The target is an anti-sigma factor antagonist from Succinatimonas, or possibly one domain of it.

Target sequence: MKITPENFEKYTILTVEGRVDATTAETFYTQTAEFLEKDNKPLLLDFSNLEYISSAGLRSVLKIAKNCQTKHLFFACFALQKPVADVFKFSGFNTIIKIFADKDSAIASLTC

Starting antibody Fv: VH: EVQLQQSGPELVKPGASVKVSCKASGYSGDFIRTYWVKQNHGESLEWIAYINNFIDKPFYNQKFQGKATVTLDKSSSTAFMHLNSLTSEDSAVYYCARYDDFFQFWGQGTLVTVSA VL: QAVVTQESALTTSPGETVTLTCRSSTGAVGGGQFPNWVQEKPDHLFSGLIGVNNNRAPGVPARFSGSLTGDKAVLTITGAQTEDEAIYFCALQTVSQTVFGGGTKLTVL

Modelled complex:
Amino acid sequence: MKITPENFEKYTILTVEGRVDATTAETFYTQTAEFLEKDNKPLLLDFSNLEYISSAGLRSVLKIAKNCQTKHLFFACFALQKPVADVFKFSGFNTIIKIFADKDSAIASLTC
Amino acid sequence: EVQLQQSGPELVKPGASVKVSCKASGYSGDFIRTYWVKQNHGESLEWIAYINNFIDKPFYNQKFQGKATVTLDKSSSTAFMHLNSLTSEDSAVYYCARYDDFFQFWGQGTLVTVSA
Amino acid sequence: QAVVTQESALTTSPGETVTLTCRSSTGAVGGGQFPNWVQEKPDHLFSGLIGVNNNRAPGVPARFSGSLTGDKAVLTITGAQTEDEAIYFCALQTVSQTVFGGGTKLTVL
């Protein structure tokens, strides 16, 4: 599991690669939380290279979403591959986490 | 260690109601779904209902719509199932299960006997 | 409501490969119906074997595998053991429902 940051003037994009499972979910949360604390900007997660997410990974996403909510910062995920999108739908996470089809849609939503 | 402890056996008369509890211990996170399952004569399993723990929404098997009501107290990690208007057809063992990627955690079962 | 169909009983021998199947009355398994496999051993000892995306639960032996073949879910036991004698339930999950099959009683002689 690899996280690559892109820090823009008005938001941060984190590209997440590989698997977010029981063995990597804590690292995913910790690294993401550090970027959020440092930059204190709207946060977008690029899941285009995320192959798998477990319930532990979903809980980490929820914790990040709650952190953003507390700071009044926009948070969304985008470009989910079908297996990951199905897990979000199955768990009901797609009703509580903002999810966009692509990067451009997610960025456009920042002004809403 | 995750453990699911269900309330004890119930012996009741037709027309009565029962409330079965299921307490999870040894787990600090939220489960994705909390299930209730009926086992008839120690054979088939039939889902009754589940609660999606993230959106706090129950989903019912149509067969049990109006018969069962399920709730979850997150502060105590305790799930509840209320069965009303009991008949002999409701005599069974009832299980709770907590789902988190797998049906990994099951309660010990609660025997409900409806007898005139 | 969907009907989930499994073999009622199968017999195998130690070391053999056995396959259990799971079908849905409402269409192909997959594409919105997520299979789960649950084992019931004597004295109502339930344990999850295979979960979402055919992942094996922690502590489940590698001889158990889940797959999708055609329109059905399949549980394969490669090199069955005497302790594998149990009832195996298939459960098909959607966002709103979960339906159990009737269970397959596996005998290992």

Numbering is sequential along each chain, and antibody residues are marked heavy-chain or light-chain. The starting design covers a largely helical site. The heavy chain makes polar contacts with target Ser55 and Arg59 and lies against a hydrophobic patch at Leu62 and Phe93. Both chains surround target Phe90, and the light chain also reaches Tyr52, Asp86 and Lys89.

None of these antibodies has been made or assayed, so all structures and binding effects are predictions. Each variant is built from, and compared with, the best design so far, called the incumbent.

## Variant 1

The first variant changes heavy-chain aspartate 100 to tyrosine and light-chain valine 95 to leucine. The aspartate, in CDR-H3, hydrogen-bonds to target Ser55 and forms a salt bridge with Arg59; the valine, in CDR-L3, rests against target Lys89.

The variant comes out behind in the prediction and has no reliable binding pose. Loss of the charge opposite Arg59 is a plausible cause, although the leucine may contribute.

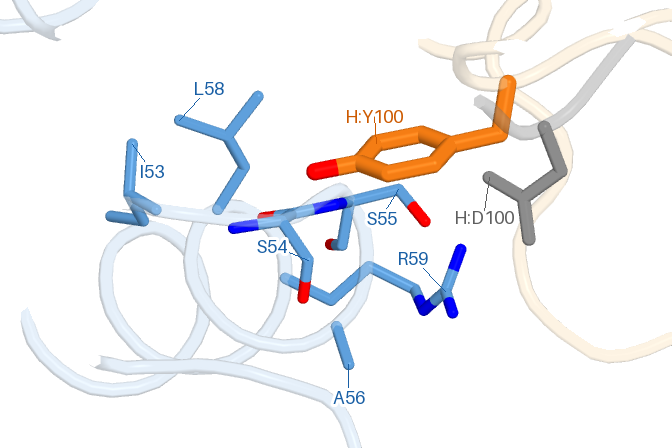
Heavy-chain aspartate 100 to tyrosine, overlaid on the earlier pose near target Ser55 and Arg59, with the old side chain gray, the new one orange and target residues blue. In every panel, a dashed line is a polar contact in that particular model; the text follows the consensus of the predictions, so the two can differ.

## Variant 2

Heavy-chain aspartate 100 to histidine alters the same partner of target Ser55 and Arg59, this time alone.

Predicted affinity falls, and the antibody cannot be placed with confidence. Histidine can hydrogen-bond but is bulkier and lacks a negative charge, which suggests that a compact acid suits this position. The starting design remains the incumbent.

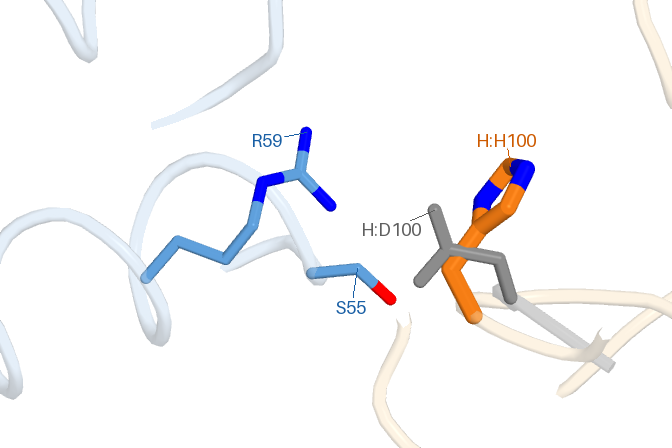
Heavy-chain aspartate 100 to histidine, with target Ser55 and Arg59.

## Variant 3

This variant combines heavy-chain aspartate 30 to phenylalanine, light-chain glycine 31 to aspartate and light-chain asparagine 53 to methionine. The aspartate, in CDR-H1, hydrogen-bonds to target Arg59 through its backbone. The glycine, in CDR-L1, has no consistent contact, and the asparagine, in CDR-L2, only grazes target Tyr52 and Val87.

The combination comes out ahead in the prediction and becomes the incumbent. Light-chain Met53 now lies against target Tyr52, Pro83 and Val87, heavy-chain Phe30 leans on Arg59, and heavy-chain Phe54 adds contacts with Leu58 and Ser91. Light-chain Asp31 has no steady partner. A flexible nonpolar side chain should suit the patch around Pro83, but the gain cannot be assigned to one substitution.

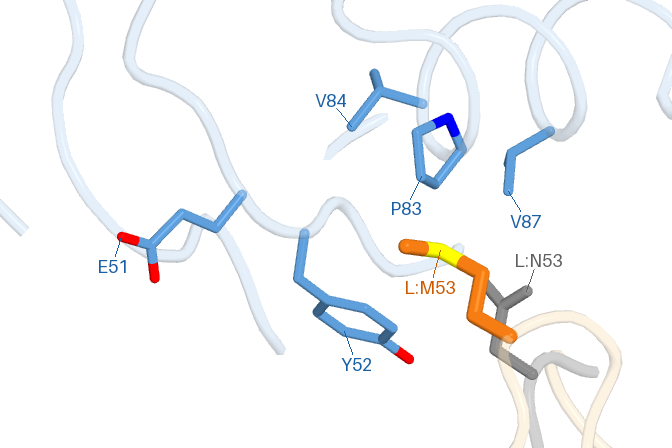
Light-chain asparagine 53 to methionine, with target Tyr52, Pro83 and Val87.

## Variant 4

The substitutions, all heavy-chain, are isoleucine 32 to leucine, phenylalanine 54 to tyrosine and aspartate 101 to glutamate. The isoleucine touches target Ser55 and Ser91. The phenylalanine, in CDR-H2, sits against target Leu58, Leu62, Ser91, Phe93 and Ile96. The aspartate contacts target Ser54 and hydrogen-bonds to the side chain and backbone of Ser55.

Predicted affinity falls sharply, leaving no dependable pose. Though chemically conservative, these changes may put a hydroxyl in a nonpolar patch and push a carboxylate beyond its partners.

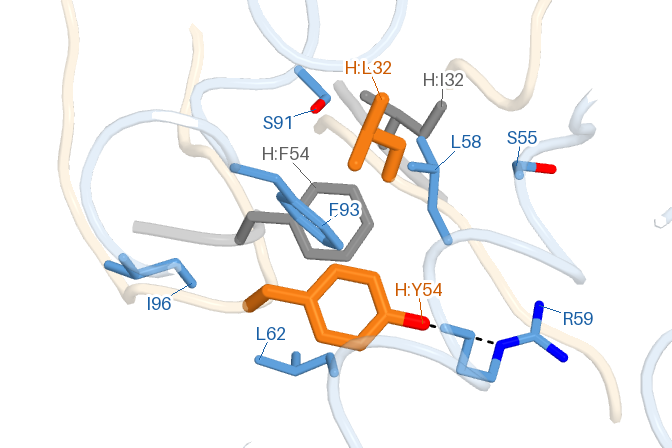
Heavy-chain phenylalanine 54 to tyrosine and isoleucine 32 to leucine, with target Ser55, Leu58, Leu62, Ser91 and Phe93.

## Variant 5

Heavy-chain tyrosine 99 to proline replaces a CDR-H3 ring that lies against target Phe90.

This variant comes out far behind in the prediction, and its placement is uncertain. Proline removes the aromatic surface and restricts the backbone, possibly displacing heavy-chain Asp100 and Asp101 next door.

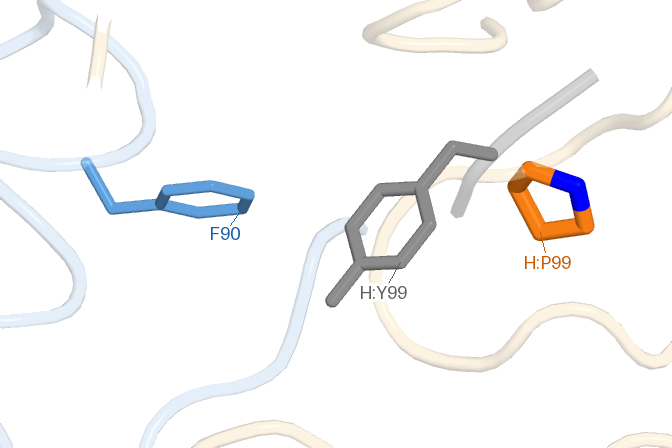
Heavy-chain tyrosine 99 to proline, with target Phe90.

## Variant 6

Heavy-chain arginine 33 to valine is joined by heavy-chain aspartate 100 to leucine and light-chain valine 95 to glutamate. The arginine lies along target Phe90 and hydrogen-bonds to its backbone. In this incumbent the aspartate only brushes target Ser55, while the valine touches Lys89.

A large fall in predicted affinity follows, with no credible pose. Valine cannot supply the arginine's hydrogen bond and leucine is uncharged, so either could be responsible. Any attraction between the glutamate and target Lys89 fails to compensate.

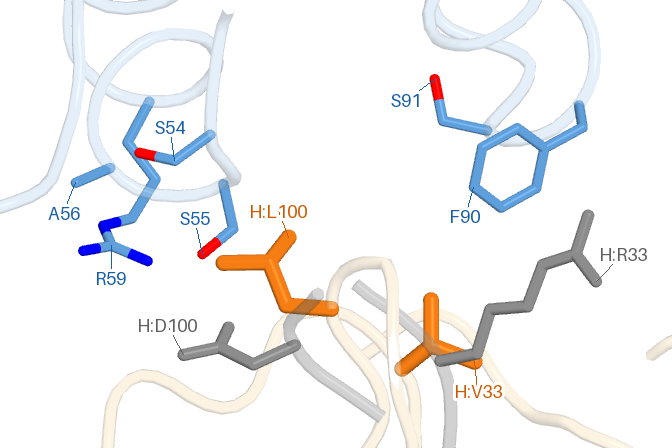
Heavy-chain aspartate 100 to leucine and arginine 33 to valine, overlaid on the earlier pose near target Ser55, Arg59 and Phe90.

## Variant 7

Heavy-chain isoleucine 32 to glutamate replaces a nonpolar CDR-H1 side chain that touches target Ser55 and Ser91.

Predicted affinity rises, and the substitution is carried forward. The glutamate hydrogen-bonds to Ser55, probably giving that polar residue a better partner than isoleucine. Nearby, heavy-chain Phe54 trades target Leu62 for Arg59, heavy-chain Ile55 reaches target Ile96, and heavy-chain Asp100 settles against target Ser55.

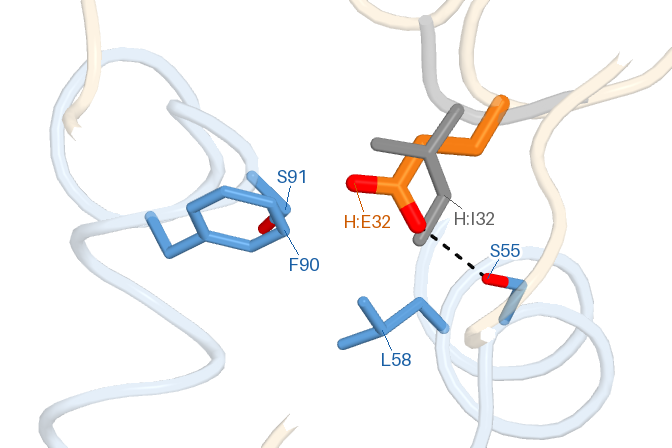
Heavy-chain isoleucine 32 to glutamate, with target Ser55 and Ser91.

## Variant 8

The heavy chain receives phenylalanine 30 to tyrosine, asparagine 52 to methionine and tyrosine 99 to phenylalanine. The phenylalanine contacts target Arg59 through its ring and a backbone hydrogen bond, and the asparagine hydrogen-bonds to the backbone of target Ser91. The tyrosine has no persistent contact in this incumbent.

The prediction puts the variant far behind and yields no trustworthy pose. Methionine cannot reproduce the asparagine's hydrogen bond, making it a suspect, but the aromatic exchanges may also matter.

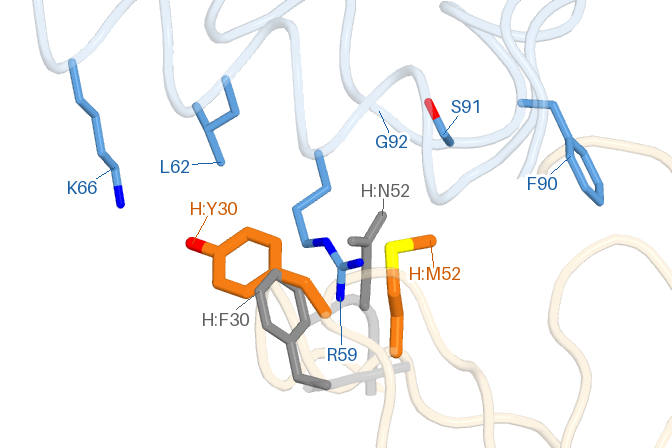
Heavy-chain phenylalanine 30 to tyrosine and asparagine 52 to methionine, with target Arg59 and Ser91.

## Variant 9

Heavy-chain tyrosine 99 to aspartate changes a residue that lies near target Phe90 but currently makes no steady contact.

Predicted affinity falls steeply, and no pose is well supported. Direct contacts do not explain this. Taken with the proline result, it suggests that the tyrosine helps shape CDR-H3 or the space around Phe90.

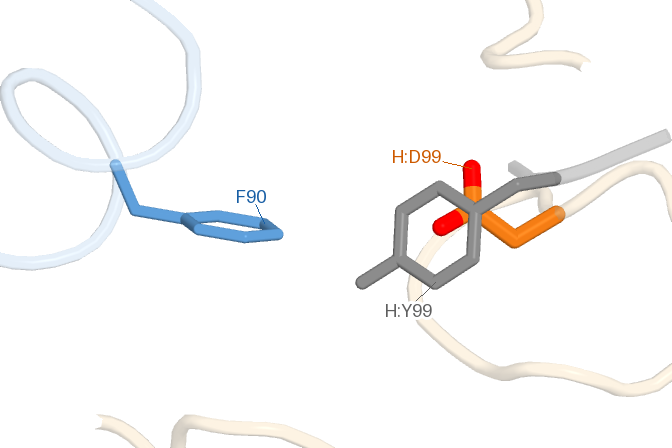
Heavy-chain tyrosine 99 to aspartate, with target Phe90.

## Variant 10

Heavy-chain glutamate 32 to phenylalanine puts a ring in place of the side chain that hydrogen-bonds to target Ser55.

The variant comes out far behind in the prediction, without a settled pose. Isoleucine gave a defined interface without that bond, so the ring's bulk probably adds to the cost.

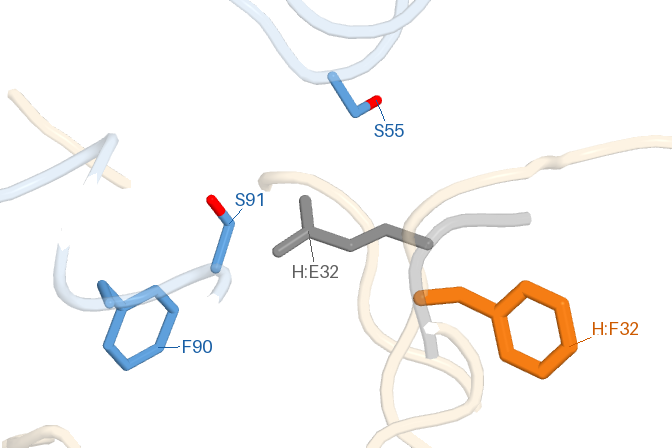
Heavy-chain glutamate 32 to phenylalanine, with target Ser55, Phe90 and Ser91.

## Variant 11

Heavy-chain aspartate 101 to glycine removes a side chain from a residue that touches target Ser54 and is closely hydrogen-bonded to Ser55.

Predicted affinity falls, though a pose persists. The glycine hardly reaches Ser55. New hydrogen bonds, from the heavy-chain Asp100 backbone to target Ser55 and from light-chain Asn55 to target Arg19, apparently do not replace the carboxylate's hold.

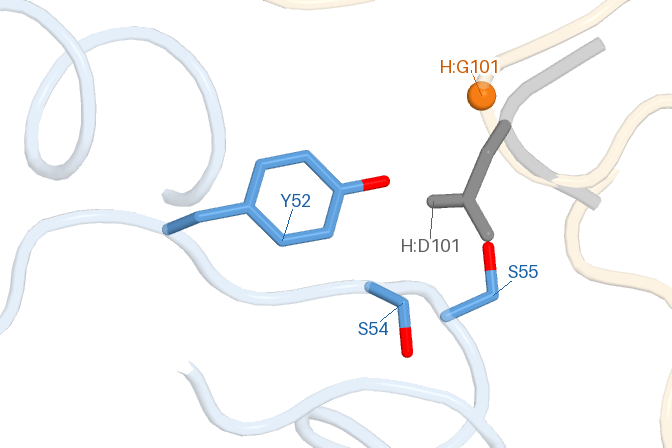
Heavy-chain aspartate 101 to glycine, with target Ser54 and Ser55.

## Variant 12

This variant makes the heavy-chain substitutions arginine 33 to lysine, aspartate 100 to glutamate and aspartate 101 to asparagine. The original residues provide, respectively, a hydrogen bond to the target Phe90 backbone, a salt bridge with Arg59 and hydrogen bonds to Ser55.

In the prediction it comes out far behind, with no convincing placement. The individual effects are unresolved, but these polar contacts seem to depend on exact reach, shape or charge.

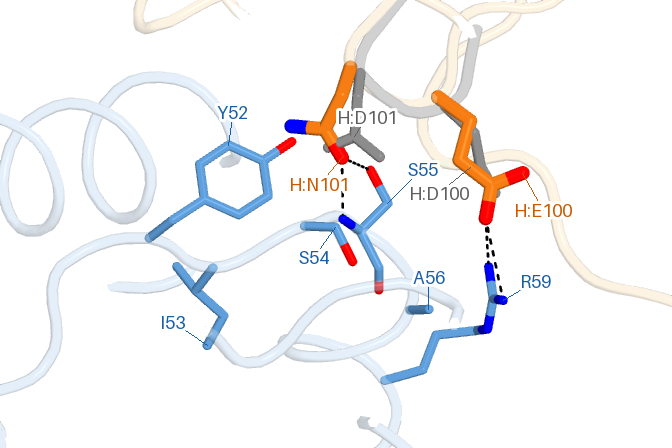
Heavy-chain aspartate 101 to asparagine and aspartate 100 to glutamate, with target Ser54, Ser55 and Arg59.

## Variant 13

Light-chain glutamine 93 to leucine alters a CDR-L3 residue in marginal contact with target Phe90.

Predicted affinity rises, making this the incumbent. The leucine fits against Phe90, whose ring likely prefers a hydrocarbon neighbor to an amide. Light-chain Asn55 also gains a hydrogen bond to target Tyr52, while light-chain Val95 leaves Lys89.

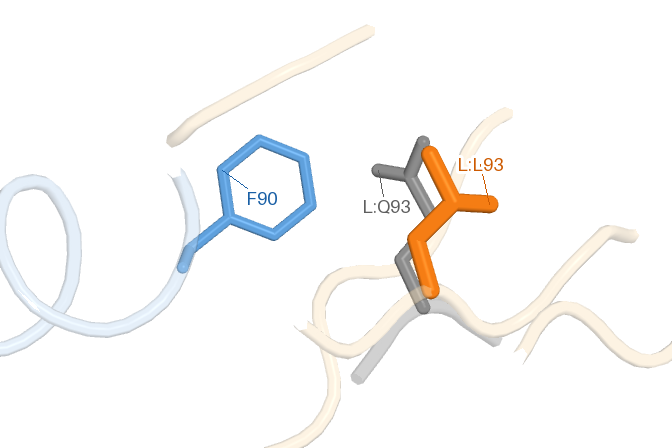
Light-chain glutamine 93 to leucine, with target Phe90.

## Variant 14

The heavy-chain substitutions here are phenylalanine 31 to isoleucine, arginine 33 to lysine and tyrosine 99 to glutamate. The phenylalanine skims target Arg59. The arginine and tyrosine both lie against target Phe90, and the arginine also hydrogen-bonds to its backbone.

Predicted affinity falls by a wide margin. The lysine stays against Phe90 but loses the hydrogen bond, the glutamate scarcely touches it, and the isoleucine has no stable contact. Heavy-chain Glu32 gives up its bond to target Ser55 and takes over the Arg59 salt bridge from heavy-chain Asp100, while heavy-chain Phe30 loses its backbone bond. Disturbance around Phe90 may thus spread across the site.

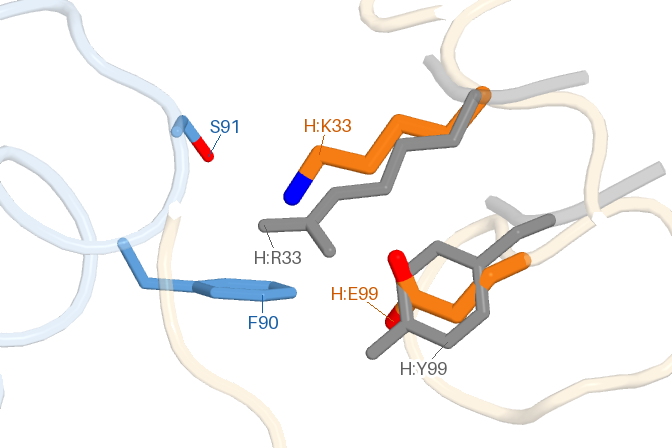
Heavy-chain arginine 33 to lysine and tyrosine 99 to glutamate, with target Phe90 and Ser91.

## Variant 15

Heavy-chain glycine 29 to phenylalanine accompanies heavy-chain phenylalanine 30 to alanine and light-chain threonine 94 to serine. The glycine has no regular contact, the phenylalanine holds target Arg59 by ring and backbone, and the threonine grazes target Phe90.

The set comes out far behind in the prediction. The new ring finds no steady partner, the alanine only brushes Arg59, and the serine's contact remains marginal. Heavy-chain Glu32 loses its bond to target Ser55, and heavy-chain Phe54 shifts from target Leu58 and Arg59 toward Leu62 and Ile96. A reshaped CDR-H1, perhaps from losing the flexible glycine, could account for this.

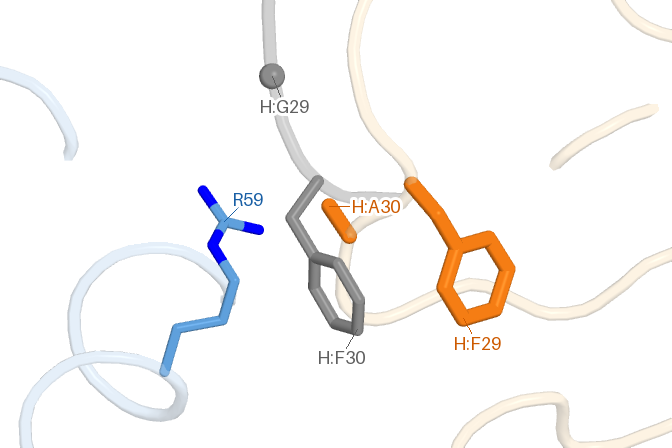
Heavy-chain phenylalanine 30 to alanine and glycine 29 to phenylalanine, with target Arg59.

## Variant 16

Heavy-chain phenylalanine 30 to asparagine, made alone, changes the residue whose ring and backbone both meet target Arg59.

Predicted affinity is essentially unchanged, and the incumbent stays. The asparagine keeps the backbone hydrogen bond without the packing, suggesting that the ring is dispensable here.

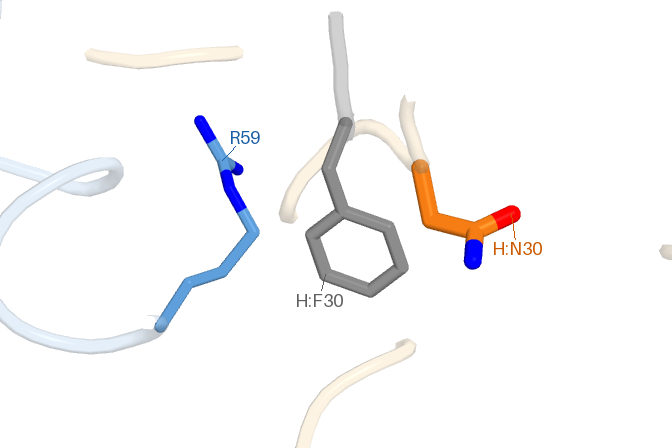
Heavy-chain phenylalanine 30 to asparagine, with target Arg59.

## Variant 17

Heavy-chain phenylalanine 103 to leucine, in CDR-H3, is paired with light-chain proline 35 to valine, in CDR-L1. Neither original residue consistently touches the target.

The pair comes out ahead in the prediction and is kept. Neither new residue makes steady contact either, but light-chain Gly32 gains a backbone hydrogen bond to target Asp86, and light-chain Asn55 loses its packing against Tyr52. The benefit is presumably indirect, through loop positioning.

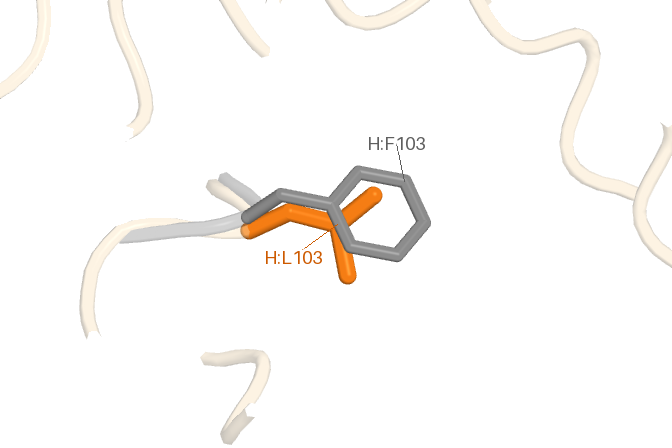
Heavy-chain phenylalanine 103 to leucine, with no target residue close enough to be drawn.

## The resulting design

Variant 17 is the best overall: VH: EVQLQQSGPELVKPGASVKVSCKASGYSGFFERTYWVKQNHGESLEWIAYINNFIDKPFYNQKFQGKATVTLDKSSSTAFMHLNSLTSEDSAVYYCARYDDFLQFWGQGTLVTVSA VL: QAVVTQESALTTSPGETVTLTCRSSTGAVGDGQFVNWVQEKPDHLFSGLIGVMNNRAPGVPARFSGSLTGDKAVLTITGAQTEDEAIYFCALLTVSQTVFGGGTKLTVL

It carries heavy-chain Phe30, Glu32 and Leu103 and light-chain Asp31, Val35, Met53 and Leu93. Its interface is confidently modelled, and it comes out far ahead of the starting design in the prediction.

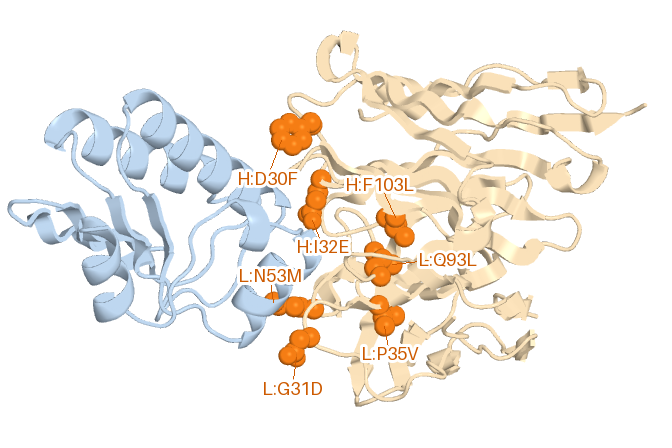
The final complex, with the target pale blue, the antibody pale orange and side chains that differ from the start as orange spheres.

## What the target favors

Around target Ser55 and Arg59, the predictions favor acidic side chains: glutamate at heavy-chain 32 and aspartate at heavy-chain 100 and 101. Arg59 also hydrogen-bonds to heavy-chain Tyr27 and to the backbone of heavy-chain 30, where phenylalanine and asparagine fare about equally.

Target Phe90 favors aromatic and aliphatic neighbors, notably heavy-chain Tyr99 and light-chain Leu93, alongside light-chain Phe34 and Val95. The backbone at target Phe90 and Ser91 is held by heavy-chain Arg33 and Asn52, which are replaced only in combinations, all unfavorable.

Nonpolar side chains cover the flanks: heavy-chain Phe54 at target Leu58 and Phe93, heavy-chain Ile55 at Ile96, and light-chain Met53 at Tyr52 and Pro83. Light-chain Asp31 forms a salt bridge with target Lys82 but lies near the like-charged Asp86, so its value is uncertain.

The predictions argue against phenylalanine at heavy-chain 32, proline or an acid at heavy-chain 99, and loss of the carboxylate at heavy-chain 100 or 101. They also disfavor changing several core contacts at once, even conservatively.